Designing a nanobody against an actinomycete histidine kinase

An aspartate stands out at this site, a lone charge among the hydrophobic residues of one helix face. Beside that helix run a strand and several loops. The target is a histidine kinase from Actinomycetes, possibly a single domain of it, and the binder is a nanobody of 119 residues. All structures here are computed, and each outcome is a forecast of how binding shifts, with no measurement behind it.

Target sequence: MQASSLSTSVEEPHGLAAAVENLSGRSALPVTVDIRLPRRLPLSVETTAYFVIAEALTNAAKHSEANRTEVHARLHTDILALSISDDGVGGATPEAGTGLIGLADRVAVADGRLRISSPQGGPTLLRVESPCR

Starting nanobody: QVQLVESGGGLVQAGGSLRLSCAASGSISSDNTRGWYRQAPGKQRELVATIDSGGSTKYADSVKGRFTISRDNAKNTVYLQMNSLKPEDTAVYYCRHLQWADNILEEYWGQGTQVTVSS

Predicted structure:
């Protein structure tokens, strides 16, 4: 397992999009991946984005009763705009063991901003904006 | 919506002390985690200290024993008491307010306050 992790790392020459496509192929749920980035991003930004996507997909599979997920990423004026959504039942909370506070902390260290919306009845939407210099 | 105002930064000699304050106003949820981050020129932002709504705290190893985070819920204010300051503590200090309200996790940041520690 550890030897095969090279194909899932943004540290390889493949970048975030390739890493996320690989991750989506291993997901328990169908994942629509729409990542359109004109260039490689700073390593810290790519690594944080990958972590956020991986955690969001895990949460959808374990907690949401979702049938599908969507991952979108764009670069606008040197700001990565990332969103992950699922069509599940919503109602995510910090108390549900979803790691949301830790996720926010990880994003903050990368100088990013996090917003999560998860109303009862769904959907769950996670958005990250990260500066790329 | 939440607005944060930091204060208490400034110039201080090594070994000295400062107390930073971060007052929050607006729609404050009781379910929140407050904290301080810092960023020195040319370095990545780093977490300094956090405090949750129950009073549980977390500190970076570099500040343990010297810095203390606390909160006054009546004033919606969080404090960072910084003792035994070192030149390495020189940075812009940002407060962060993270709250859960109406099934939304929202994050707010102050504009930052400069702390400069001279040798």
């Amino acid at each position: 397992m550890q030897a095969s992790s090279l194909s899932t790392s943004v540290e390889e020459p493949h970048g975030l999009a390739a890493a996320v496509e690989n991750l989506s192929g291993r997901s328990a749920l169908p994942v629509t991946v729409d990542i359109r980035l004109p260039r490689r991003l700073p390593l810290s930004v790519e690594t944080t984005a990958y972590f956020v996507i991986a955690e969001a997909l895990t949460n959808a599979a374990k907690h949401s009763e979702a049938n599908r997920t969507e991952v979108h990423a764009r670069l606008h004026t040197d700001i990565l705009a990332l969103s992950i959504s699922d069509d599940g039942v919503g109602g995510a909370t910090p108390e549900a063991g979803t790691g949301l506070i830790g996720l926010a902390d990880r994003v903050a260290v990368a100088d990013g901003r996090l917003r999560i919306s998860s109303p009862q009845g769904g959907p769950t939407l996670l958005r990250v904006e990260s500066p790329c210099r | 919506q939440v607005q944060l105002v930091e204060s208490g930064g400034g110039l201080v000699q090594a070994g000295g002390s400062l107390r930073l304050s971060c007052a929050a106003s607006g729609s404050i949820s009781s379910d929140n985690t407050r904290g301080w981050y810092r960023q020195a020129p040319g370095k990545q932002r780093e977490l300094v200290a956090t405090i949750d709504s129950g009073g549980s705290t977390k500190y970076a190893d570099s500040v343990k024993g010297r810095f203390t985070i606390s909160r006054d819920n009546a004033k919606n204010t969080v404090y960072l008491q910084m003792n035994s300051l070192k030149p390495e503590d020189t940075a812009v200090y940002y407060c962060r307010h993270l709250q859960w309200a109406d099934n939304i996790l929202e994050e707010y940041w102050g504009q930052g306050t400069q702390v400069t520690v001279s040798s």

Residues are numbered sequentially along each chain, without an antibody numbering scheme. At the start, the binder's R96 forms a salt bridge with that aspartate, the target's D105. The rest of CDR3 reaches across the target's helix, loops and strand, while framework residues Y37, R45 and W109 meet the end of the helix and the residues just beyond it. Each design changes the binder and is compared with the template, meaning the best design so far.

Design 1. L98P + N103H, both in CDR3, is predicted to impair binding severely. In the template, L98 packs against the target's helix at I101 and A104, while N103 rests on the target's S118 and P119 and shares a backbone hydrogen bond with S118. The variant has no reliable pose. Proline could distort the loop, or histidine could fit poorly, but the pair cannot tell us which. The template stays.

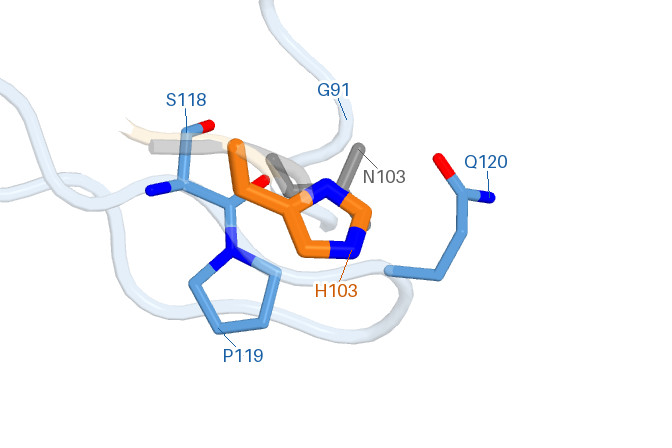
N103H near the target's S118 and P119, with the old side chain gray, the new one orange and target residues blue. Each close-up shows one of several predicted models, with close polar atoms joined by dashes; the text goes by what most predictions agree on, which may be fewer bonds.

Design 2. E106D, in CDR3, comes out ahead in the prediction. The glutamate has no stable partner, whereas the aspartate forms a salt bridge with R115 on the target's strand. The charge is the same, so the shorter side chain probably places it better. Elsewhere, the binder's K58 gains a salt bridge with the target's D105, and the binder's W100 and W109 each lose some packing. This becomes the template.

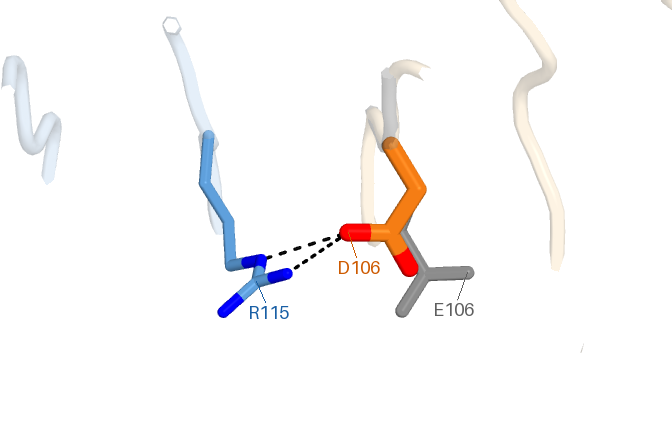
E106D beside the target's R115.

Design 3. For L98Q, in CDR3, the predicted effect is strongly negative. Leucine covers the target's I101 and A104, and with glutamine no dependable pose emerges. These nonpolar side chains offer an amide no hydrogen bonds, which may explain the result. L98 is kept.

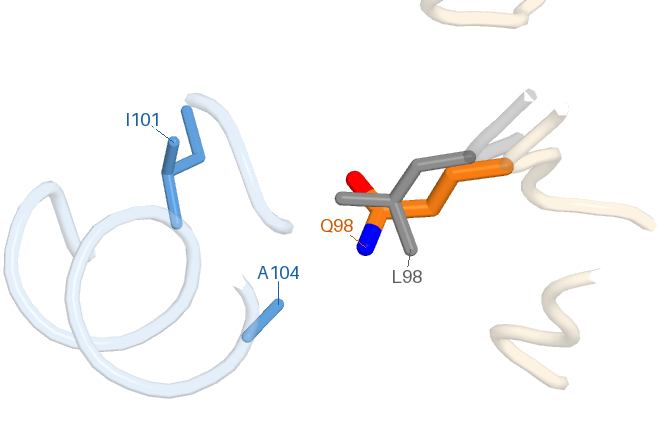
L98Q with the target's I101 and A104.

Design 4. E107N, in CDR3, is predicted to impair binding. Glutamate only grazes the target between helix and strand. Asparagine hydrogen-bonds to the backbone of the target's G112, and its own backbone bonds to the target's R113 and L114. Other contacts form too, including a salt bridge from the binder's D106 to R113. However, the binder's Y37 and K58 lose their polar links to the target's D105, and its Q44 loses a hydrogen bond to the target's V109. This exchange does not clearly explain the outcome, but it shows that new hydrogen bonds need not bring a net gain. The change is dropped.

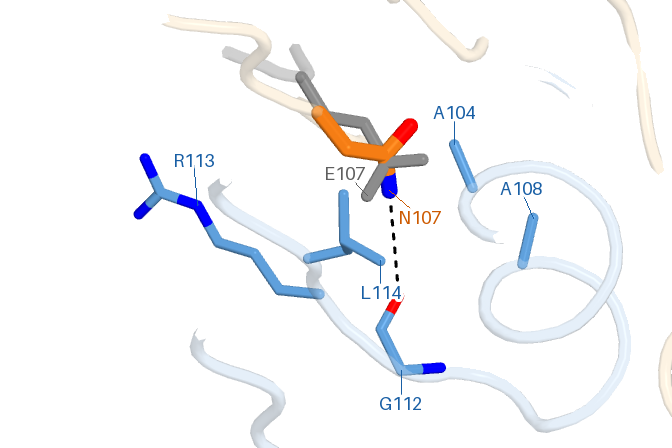
E107N among the target's A108, G112, R113 and L114.

Design 5. L105W, in CDR3, falls far behind in the prediction. The binder's L105 packs against the target's I116 and pairs with it backbone to backbone. Tryptophan leaves the complex without a trustworthy pose. It is also hydrophobic, so size or shape is the likely problem. Leucine stays.

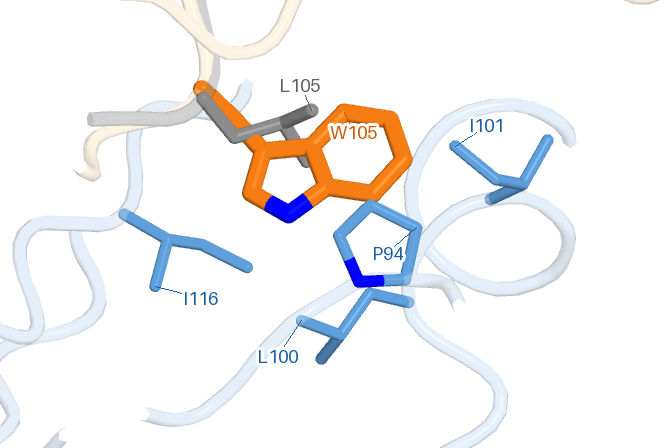
L105W laid onto the template's pose, near the target's L100, I101 and I116.

Design 6. R96L, in CDR3, has a large negative predicted effect. Arginine pairs with the target's D105, but leucine finds no lasting contact, and the nanobody adopts a different pose. The salt bridge therefore seems to help fix the binder's position on the helix. The template keeps R96.

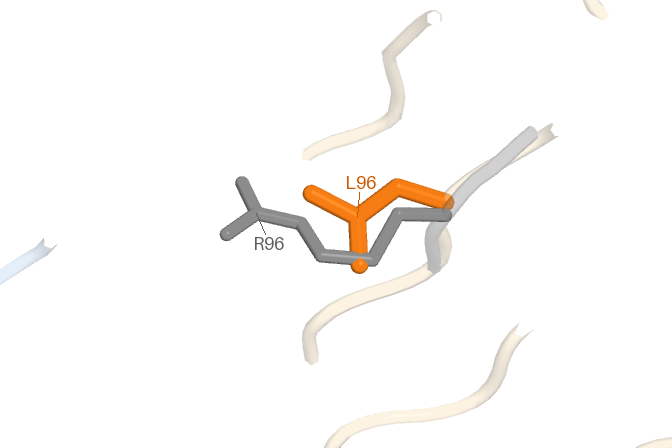
R96L with the template laid onto the variant's pose, and no target residue close enough to be drawn.

Design 7. N103G + E107M, both in CDR3, is predicted to improve binding. Glycine gives up packing on the target's S118 and P119 but keeps the backbone bond to S118. Where glutamate hardly touched, methionine packs against the target's V107, A108, R113 and L114 and makes a backbone bond with L114. A flexible, nonpolar chain plausibly suits this largely hydrophobic patch, though neither change is tested alone. The binder's Q39 and W109 gain hydrogen bonds to the target's D111 and G112, respectively. Its Y37 and K58 let go of the target's D105, and its L98 loses contact with I101. Both changes enter the template.

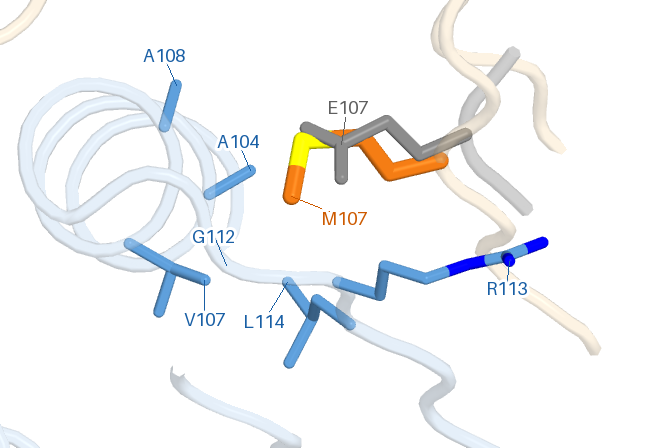
E107M among the target's V107, A108, R113 and L114.

Design 8. W100Y + L105E, both in CDR3, comes out far behind in the prediction. The template's W100 lies on the target's A92, T93 and P94, and its L105 now packs on the target's L100 as well as I116. No credible pose is found for the variant. A charge against those hydrophobic residues is probably costly, but the smaller aromatic ring may also contribute. Neither change is kept.

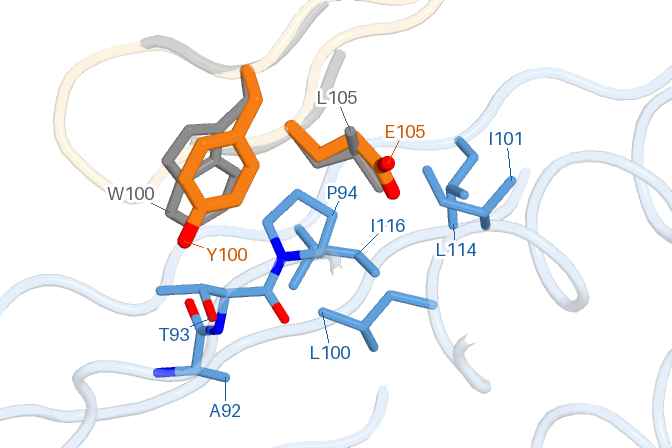
W100Y + L105E laid onto the template's pose, near the target's P94, L100 and I116.

Design 9. L105D is predicted to impair binding greatly. Here the CDR3 leucine that touches the target's L100 and I116 is replaced on its own, and the pose again becomes uncertain. Aspartate is shorter and costly to remove from water. Together with design 5, this suggests that the position needs both nonpolar character and a suitable size. The template is unchanged.

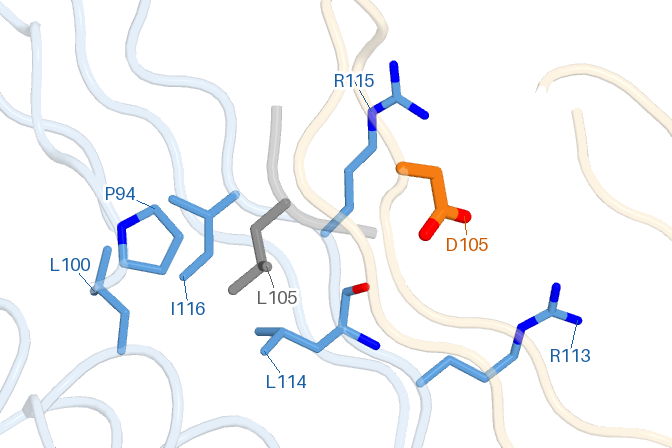
L105D laid onto the template's pose, near the target's L100, L114 and I116.

Design 10. G103A, in CDR3, leaves predicted binding about level. Alanine keeps the backbone bond to the target's S118 and adds packing on P119. Meanwhile the binder's L105 gains contact with the target's L114, and its W100 loses the target's A92. The methyl group seems tolerated without offering a clear benefit, so the template retains glycine.

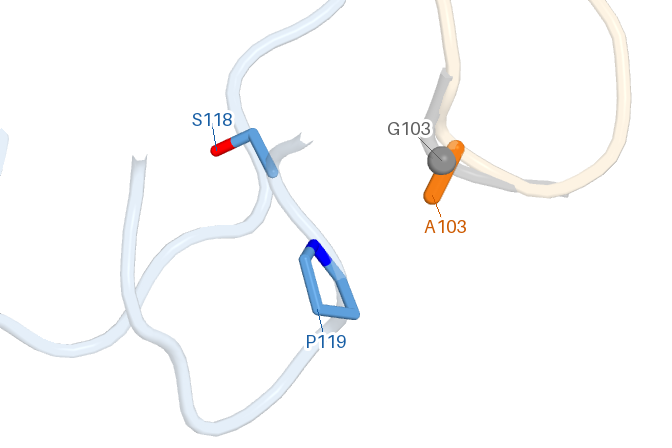
G103A beside the target's S118 and P119.

Design 11. With L98E, in CDR3, the predicted effect is sharply negative. In this template, leucine packs on the target's A104, and glutamate yields no reliable pose. Since neutral glutamine also fared badly, the loss of a hydrophobic side chain is a better explanation than charge alone. L98 remains.

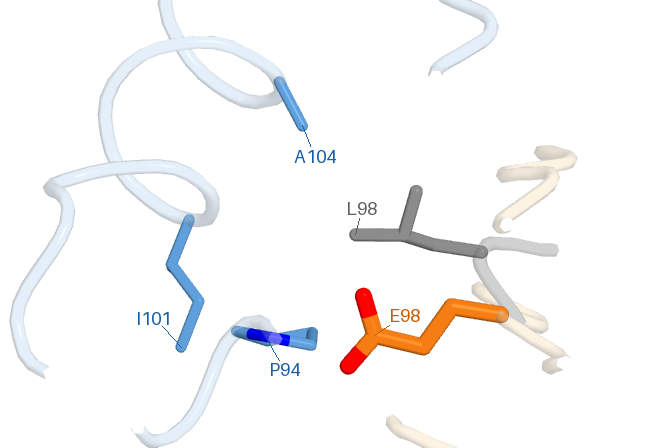
L98E near the target's P94, I101 and A104.

Design 12. I104G, in CDR3, lands far behind in the prediction. Isoleucine packs on R115 and S117 of the target's strand, whereas glycine only brushes I116 and S117. The binder's Y37 regains its hydrogen bond to the target's D105, but its Q44 loses the bond to V109 and its R45 stops packing on D111. Glycine probably costs both surface coverage and stiffness in a segment that pairs with the strand. Isoleucine is retained.

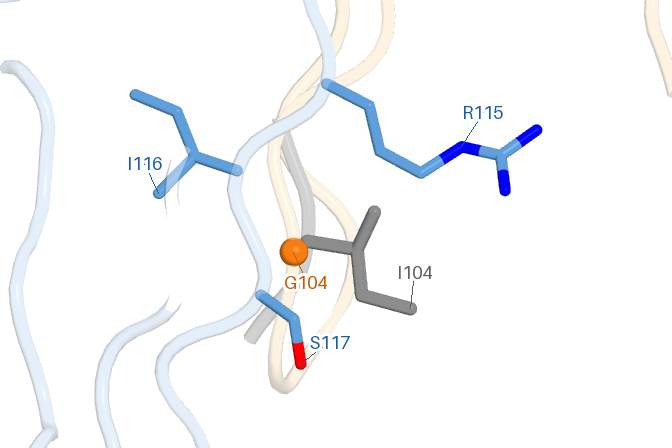
I104G along the target's R115, I116 and S117.

Design 13. R96V + M107W, both in CDR3, is predicted to impair binding heavily. Valine cannot reproduce the salt bridge to the target's D105, and tryptophan puts a rigid ring where methionine fits against the target's V107, A108, R113 and L114. The pose cannot be assigned with confidence. Design 6 suggests that losing arginine could be enough, so the effect of tryptophan is unresolved. Both changes are discarded.

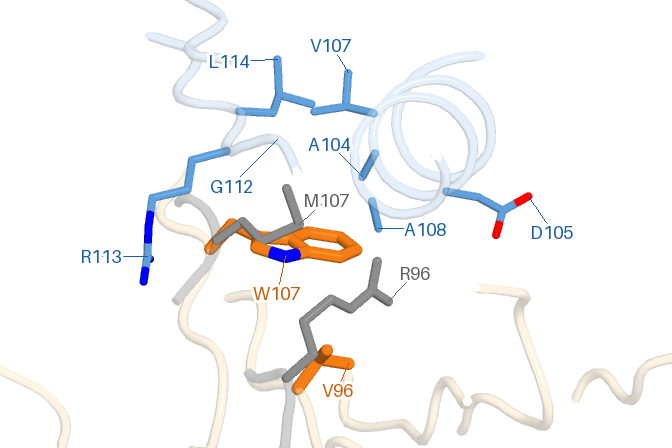
R96V + M107W near the target's D105, V107, A108 and L114.

Design 14. For T33I, in CDR1, the predicted effect is positive. Threonine makes no consistent contact, while isoleucine packs on the target's I101, apparently extending the hydrophobic cover of the helix. The binder's W100 leaves the target's A92 and T93, packs on I101 and hydrogen-bonds to E95. The binder's L105 also gains the target's L114, so some of the benefit may be indirect. This becomes the template.

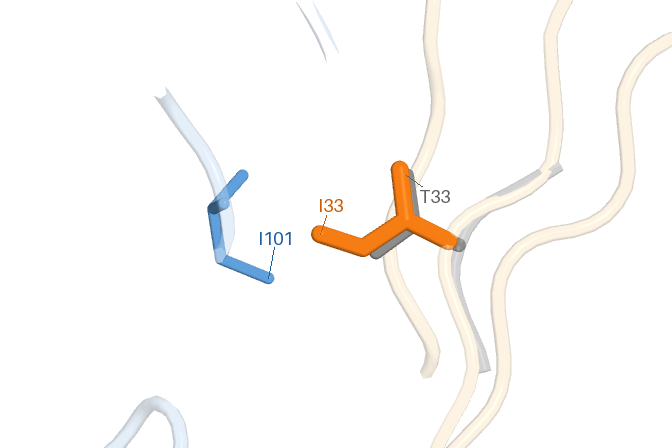
T33I beside the target's I101.

Design 15. W100F + L105Q, both in CDR3, comes out a long way behind in the prediction. The template's W100 packs on the target's P94 and I101 and hydrogen-bonds to E95, a bond that the phenylalanine ring cannot make. Glutamine brings a polar group to where leucine meets the target's L100, L114 and I116. No dependable pose results, and either change could be responsible. The template stands.

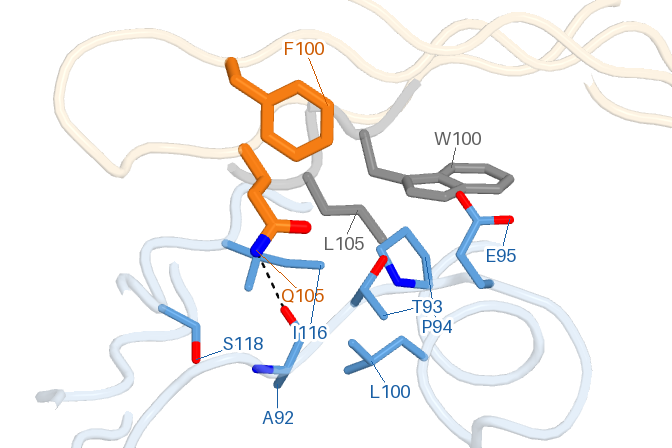
W100F + L105Q laid onto the template's pose, near the target's P94, E95, L100 and I116.

Design 16. L98P, in CDR3, has a strongly negative predicted effect. The template's leucine contacts the target's I101 and A104, and with proline the pose is unresolved. Proline lacks leucine's reach and constrains the backbone, so it probably cannot preserve that packing. This change alone could account for design 1, leaving the effect of N103H unknown. It is not adopted.

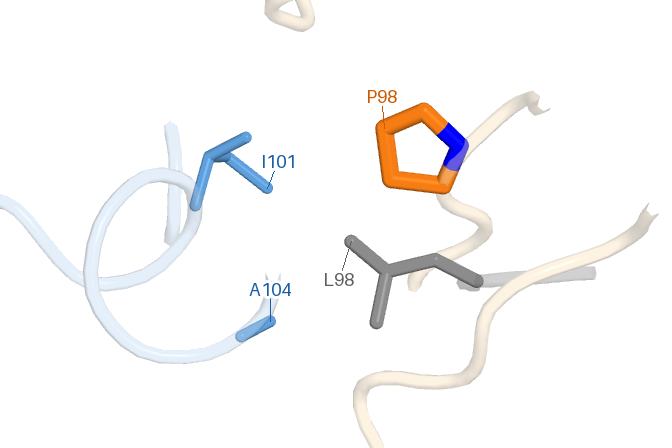
L98P with the target's I101 and A104.

The best design overall is design 14, which carries T33I + N103G + E106D + E107M. It comes out far ahead of the starting nanobody in the prediction, and its interface is modelled with confidence.

Final nanobody: QVQLVESGGGLVQAGGSLRLSCAASGSISSDNIRGWYRQAPGKQRELVATIDSGGSTKYADSVKGRFTISRDNAKNTVYLQMNSLKPEDTAVYYCRHLQWADGILDMYWGQGTQVTVSS

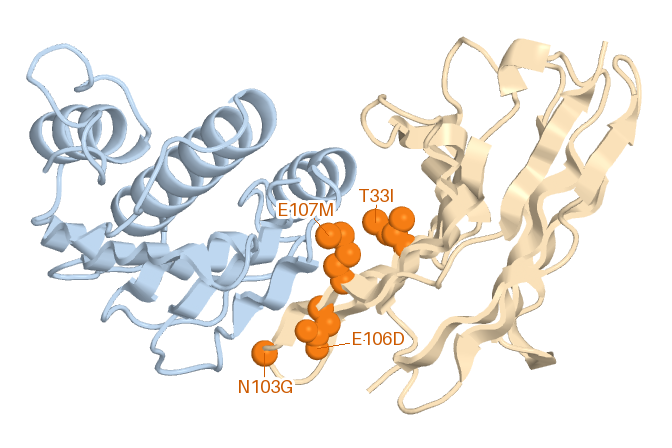
The final complex, with the target pale blue, the binder pale orange and the side chains that differ from the start as orange spheres.

For this target, the predictions favor hydrophobic packing flanked by well-placed charges. On the helix, they favor the binder's R96 against the target's D105, with L98 and I33 covering the target's nonpolar face around I101. Along the strand, they favor backbone pairing from binder positions 103, 105 and 107 to the target's S118, I116 and L114. Here the preferred side chains are isoleucine at 104 for coverage, leucine at 105 for a hydrophobic fit, and aspartate at 106 to meet the target's R115. Glycine or alanine serves at 103.

Methionine at binder position 107 and tryptophan at 100 belong to the favored interface, although neither contribution is isolated. In the framework, the binder's Y37 and W109 pack on the target's A108, and its R45 pairs with the target's D111. The predictions argue against polar residues or proline at binder position 98, acidic or oversized residues at 105, glycine at 104, asparagine at 107, and trading the arginine at 96 for a hydrophobic side chain.